# Mutating a minibinder against a Pseudomonas FAD/NAD(P)-binding protein

Target, an FAD/NAD(P)-binding protein from Pseudomonas (possibly a single domain): MSQTHTGQATPATRDAPILIVGGGLSGALLAAQLLHLPGQRRILVIEPRSELGRGEAYSAVELGHTLNGNAARMSVDPDNADDLTQWLARHIAEGGWPESDRQHVPVSELFPPRGLFGVYVQQRLAEAQVQGRAQGSSLSHVQGEAVDLETGPDGVLLTLADGRQLPGAVAVLATGMFPAARTPQTRSLS

Starting minibinder, 66 residues: MLNIVIPFPPEQEDLGKEIFEQIKKPYYPSEFDGEDAEVSLFVNGKLIDQRYFKFIDGKLVEIEKQ

Here is the predicted structure of the unmutated complex.
């Protein structure tokens, strides 16, 4: 037995991350919002899938997305309702969707494929990461399944299915789109 | 239904409340319209606030508990 756990708790609350549990659309959008804020933030998104931001987009499309989800109604930018329309126009001009003109409508009225909306979300998250890094913030994807959360006077401690423990300043449990059996339990310390 | 829980210690209350405000800012896809959302804030494991929303035209709009 050569392995020893020297689990020294770090007292540096300045470096304690925001833990976003769930990397679907809701978690990705929250991460992007936080990265755009002035200030320095370390953000960890805990998500068992290999990519962030795509799971909810596929689910939303299956629930009738194509009937109500044209470009004008699908912006993820809180400051620009036309953001997806503008993104699509650029993407089409770059050859990214050669069949778009078969819908015979203006760009704002196009119904993009599910995968393309996922690309849009991922690109907006990547841009938020660039802007956040310029301000001293960071985002990391921790690929894993969260199974337990302890809350206490100094912060939170998230436990993953593989036994990793992640301390944080605050947790955000945004896993409402996952089966309930995978939502970590919240514990009181008092 | 979208269920969001934000647990934090008392010294992180400003950050927890900031996160709550940022959840409300994005536009969400129109397929969420008509769905409910609930956001719960916990301090030291105790519920201190719980707010209820409906997705209307891509935005979270606060409603009374049903």

The binder's first strand paired with the target strand running from V170 to L173. Its first helix lay against target I18, L30, Q33 and L34, and the following loop reached target L25, R73 to P78, and F117.

All structures here were computed, and every verdict on binding is a prediction drawn from them rather than a measurement. Each variant was built from and compared with the best design so far, the incumbent. Mutations always refer to the binder.

## The loop after the helix and its supports

S30L+E31L greatly reduced predicted binding. Binder S30 had rested against target N68 and R73, while E31 only grazed target M74. In a shifted pose, the new L30 just reached target L25 and the new L31 found no steady partner. Leucines probably suited this partly polar patch poorly, though either could have been responsible.

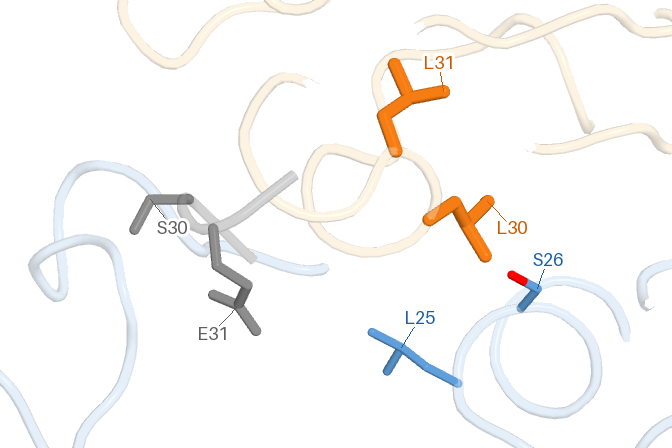
S30L+E31L near target L25 and S26, with the old binder laid onto the new pose, old side chains gray, new ones orange and target residues blue. The close-ups each come from a single predicted structure, whose polar contacts are dashed; the text goes by what most predictions agree on, which may be fewer bonds.

V5S+Y27K improved predicted binding and became the incumbent. In the strand, serine kept valine's packing and backbone hydrogen bond with target L173. In the loop, tyrosine had leaned on target S75 and P78, whereas lysine hydrogen-bonded to the S75 backbone and lay along V76, D77 and P78. A flexible, positive side chain plausibly fitted beside acidic D77, but neither mutation was tested alone.

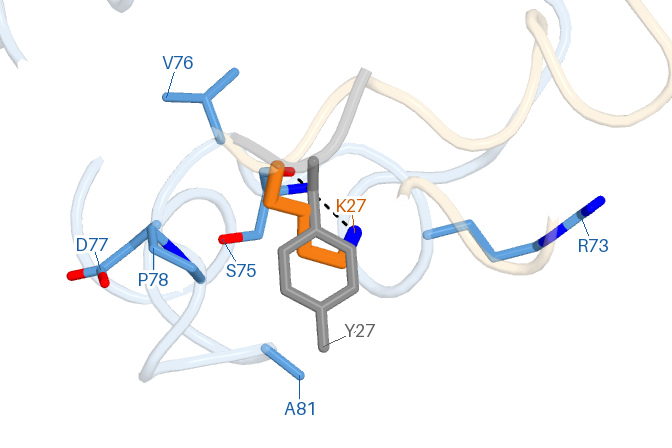
Y27K beside target S75, V76, D77 and P78.

I23W+K27T left predicted binding essentially unchanged. Helix residue I23 had packed against target L30, which the bulkier tryptophan only brushed. Threonine kept the hydrogen bond to target S75 and the contact with P78, and added a backbone bond to V76. Position 27 therefore seemed not to require a positive charge.

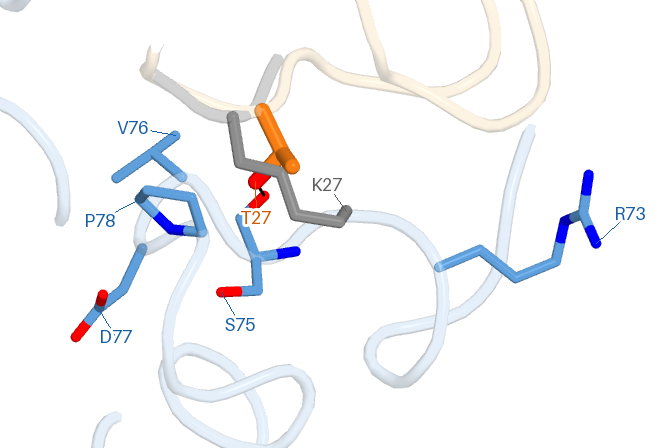
K27T beside target S75, V76 and P78.

## The first strand and its neighbors

F8L+L15M ranked lower than the incumbent. Leucine still met target V170, as phenylalanine had, and methionine in the helix kept the contacts with target I18 and V170 while adding A169. However, binder P7 lost its backbone hydrogen bond to target A171. The reshaped hydrophobic cluster may have supported strand pairing less well.

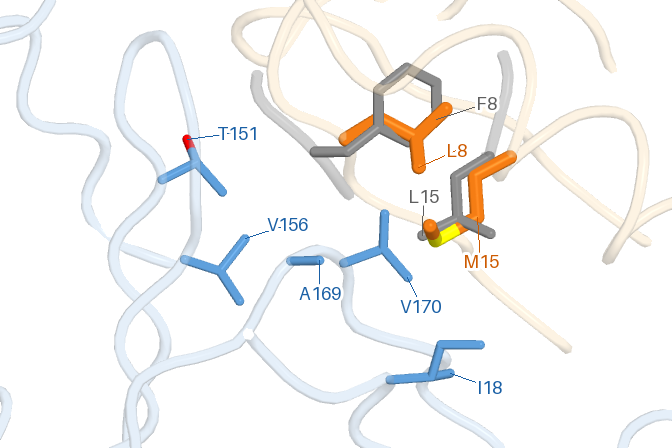
F8L+L15M around target I18, A169 and V170.

With S5M+I6L, predicted binding stayed about the same. Methionine preserved serine's backbone bond and packing with target L173, and leucine, like isoleucine, only skimmed target V170 to V172. Backbone pairing can accommodate different side chains, which may explain the tolerance at position 5.

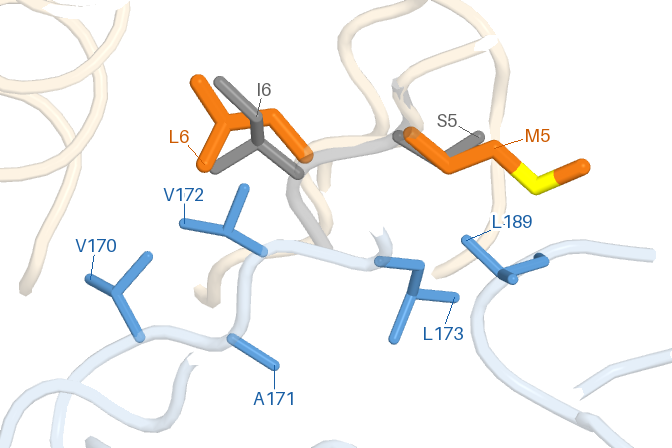
S5M+I6L along target V170 to L173.

F8K+K27S was expected to be a much weaker binder. No reliable pose emerged, so its contacts could not be read. The variant replaced the ring against target V170 with a charge and shortened the side chain beside target S75 to P78. Since threonine had been tolerated at 27, lysine at the hydrophobic contact was the likelier cause.

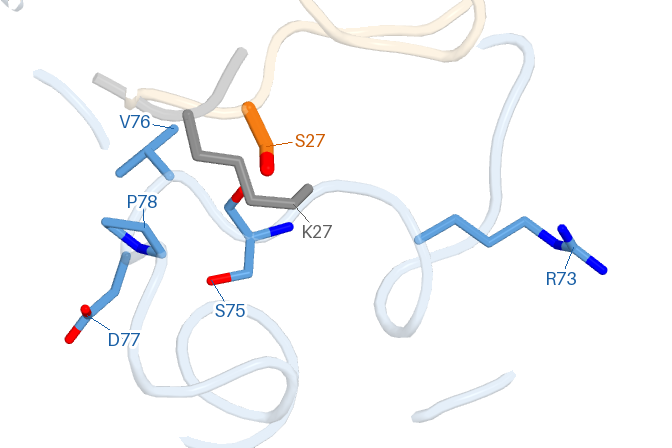
K27S with target R73 and S75 to P78.

F8Y+E18L ranked about level with the incumbent. Tyrosine retained an aromatic ring against target V170. In the helix, leucine exchanged glutamate's salt bridge with target R41 for packing on target L37, apparently an even trade.

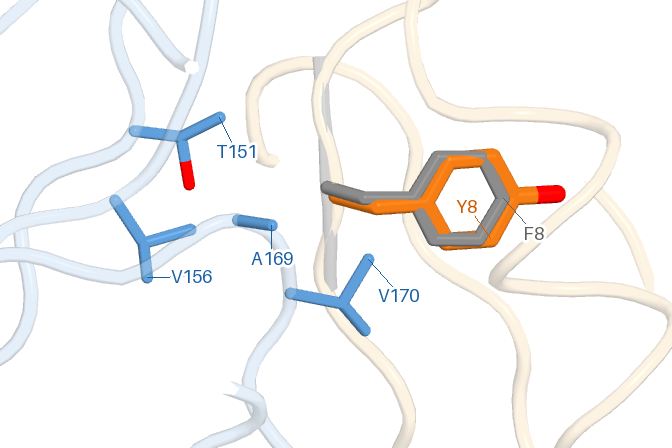
F8Y near target T151, V156, A169 and V170.

Predicted binding fell sharply with I4V+F8N. Position 4 touched the target strand only lightly before and after, but asparagine gave up the packing on target V170 and merely grazed G152 and P153. The pose moved, and binder S5 lost its backbone bond to target L173. A small polar residue at 8 probably could not hold the strand in place.

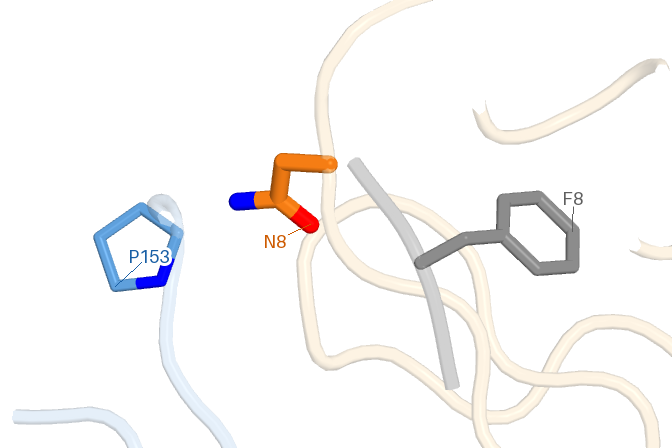
F8N near target P153, with the old binder laid onto the new pose.

## Both ends of the interface

M1W+P29Y ranked far lower. Binder M1 had made a backbone hydrogen bond with target M177, whereas tryptophan made no lasting contact. Binder P29 had nestled among target L25, M74 and F117; tyrosine met target L25 and L29 instead, in a displaced pose. That recess may have been too tight for the larger ring.

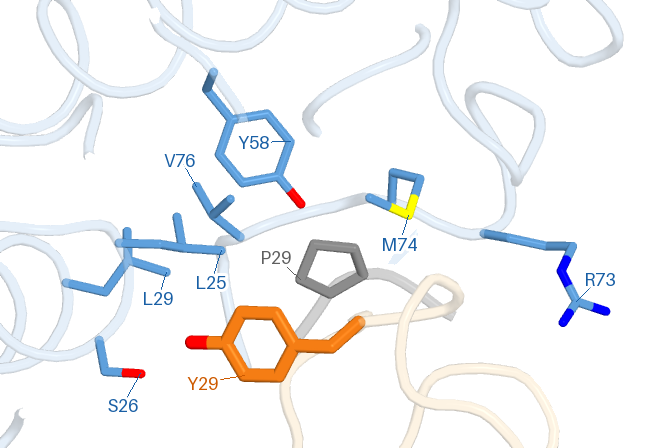
P29Y among target L25, L29 and M74.

I6W+I23G greatly reduced predicted binding and yielded no trustworthy pose. Binder I6 had only skimmed the target strand, while I23 had packed against target L30. Tryptophan might have crowded the binder's fold, and glycine removes a side chain and tends to destabilize helices, but there were no new contacts to distinguish these explanations.

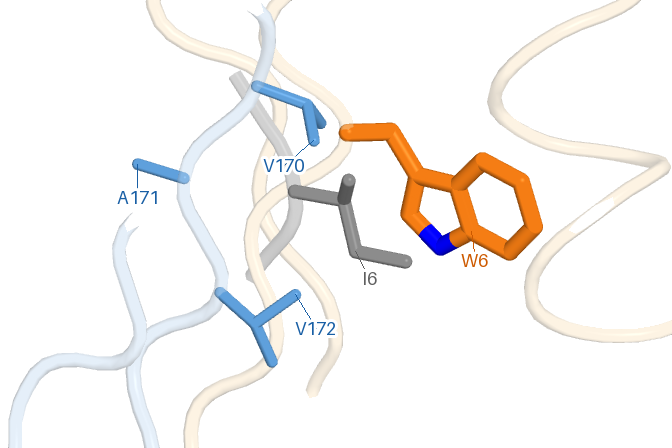
I6W beside target V170, A171 and V172.

For I4E+F32I, the prediction was much weaker binding. Again the binder could not be placed with confidence. Glutamate put a charge where isoleucine had lightly touched target V172 to A174, and position 32 lost the aromatic ring that had packed against target L25. Either could have disturbed these nonpolar contacts.

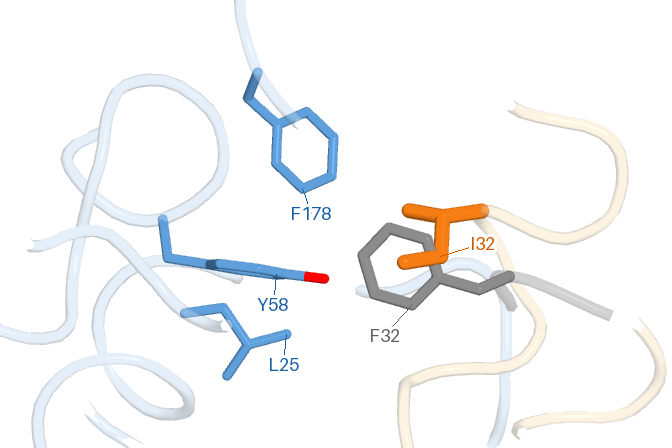
F32I near target L25, Y58 and F178.

## The loop along target R73 to P78

P29Y+E31Y ranked far below the incumbent. In the incumbent, binder E31 hydrogen-bonded to target Y58 and the N68 backbone, packed on M74 and formed a salt bridge with R114. With the pose shifted, Y31 lay against target S26 instead, and Y29 left proline's recess to hydrogen-bond with target Q33. Losing both the snug fit and the polar network probably dislodged the loop.

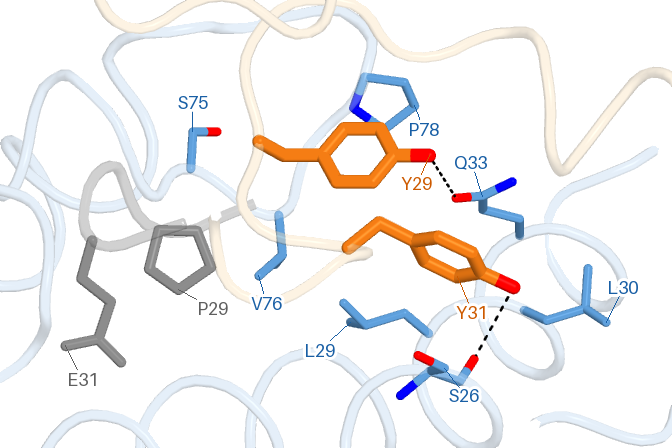
P29Y+E31Y near target S26 and Q33, with the old binder laid onto the new pose.

K27P+N44H reduced predicted binding. Proline kept lysine's packing on target V76 to P78 but lost the hydrogen bond to S75. Histidine, in a previously marginal loop position, gained a backbone-mediated bond with target S188. The contacts did not fully explain the decline, because F8Y+E18L had also lost the S75 bond without a net cost.

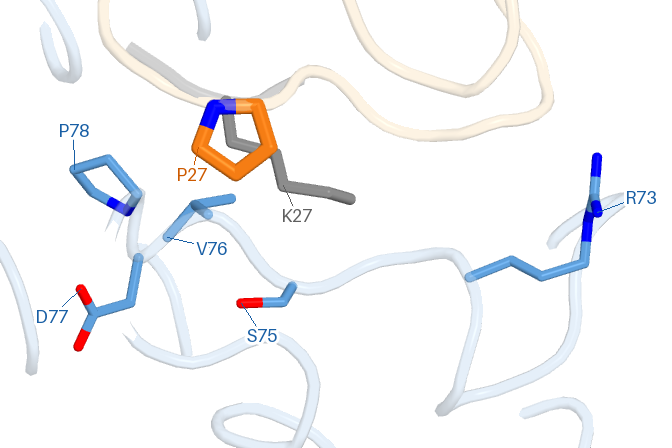
K27P beside target S75 to P78.

P26L+S30E ranked higher and became the new incumbent. Proline had packed only on target L29, whereas leucine also reached target L30 and Q33. Glutamate kept serine's backbone pairing with target R73 and replaced its other hydrogen bonds there with a salt bridge. Binder Y28 also gained packing on target L25 and a hydrogen bond to S26. Broader hydrophobic contact and a complementary charge could both have contributed.

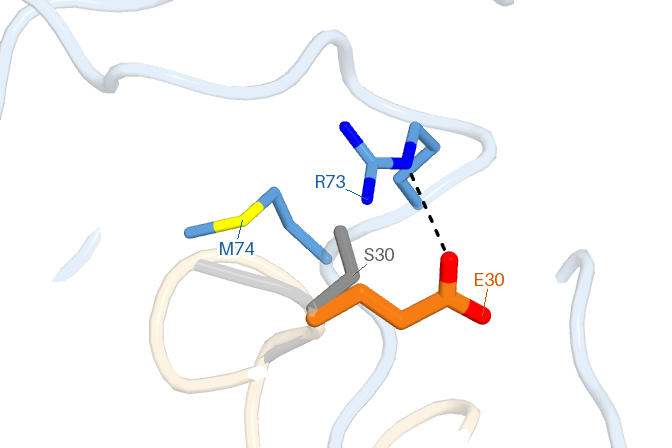
S30E beside target R73 and M74.

## The strand and the turn into the helix

F8P+E11D was predicted to bind far more weakly. Proline touched target P153 rather than V170, and neighboring binder P7 lost its packing on target L149 and A171 along with its backbone bond to A171. Position 11 went from grazing target P153 to having no steady contact. Proline lacks a backbone NH and fits strands poorly, so it may have disrupted the pairing.

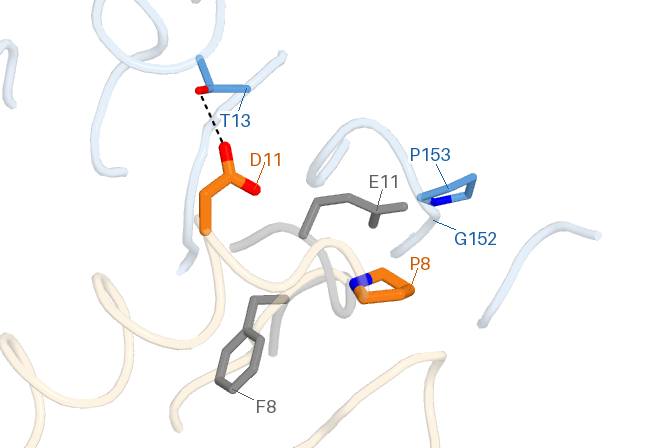
F8P+E11D near target G152 and P153, with the old binder laid onto the new pose.

I4M+E11D made no clear difference to predicted binding. Methionine packed against target S26 and A174, where isoleucine had only brushed V172 and L173, yet this brought no net gain. Aspartate remained peripheral, much like glutamate. Its tolerance here pointed to F8P as the main cause of the preceding loss.

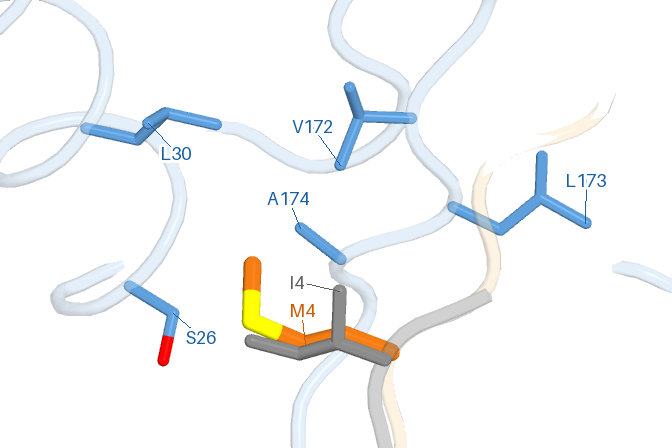
I4M among target S26 and V172 to A174.

## The complete interface

The best design carried V5S+Y27K and P26L+S30E. It ranked far higher than the start, and its interface was predicted with confidence.

Final sequence: MLNISIPFPPEQEDLGKEIFEQIKKLKYPEEFDGEDAEVSLFVNGKLIDQRYFKFIDGKLVEIEKQ

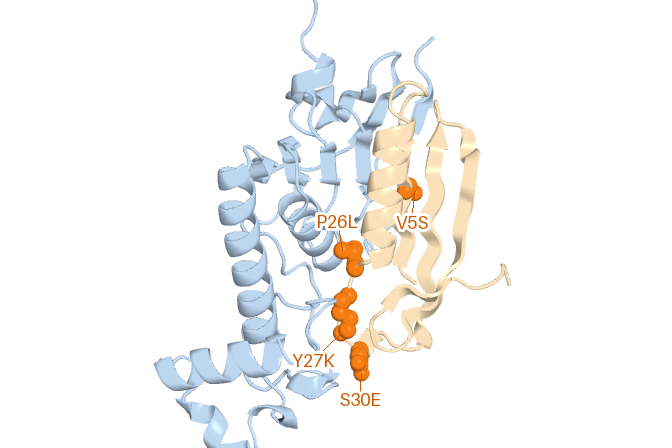
The final complex, with the target pale blue, the binder pale orange and side chains that differ from the start as orange spheres.

The predictions favored a binder strand paired through positions 5 and 7 with target L173 and A171, and an aromatic residue at 8 against target V170. Binder L15, I19 and I23 supplied hydrophobic cover for target I18, L30, V170 and V172.

In the binder's loop, the favored combination was leucine at 26 against the target helix, lysine or threonine at 27 beside target S75, Y28 and F32 on target L25, and compact P29 between target L25, M74 and F117. Glutamates at 30 and 31 complemented target R73 and R114.

Because mutations came in pairs, these preferences remain inferences. The predictions argued against lysine, asparagine or proline at binder position 8, tyrosine at 29 and bulky uncharged replacements for E31. They also counseled caution with a charge at 4, tryptophan at 6, glycine at 23, proline at 27 and loss of the ring at 32.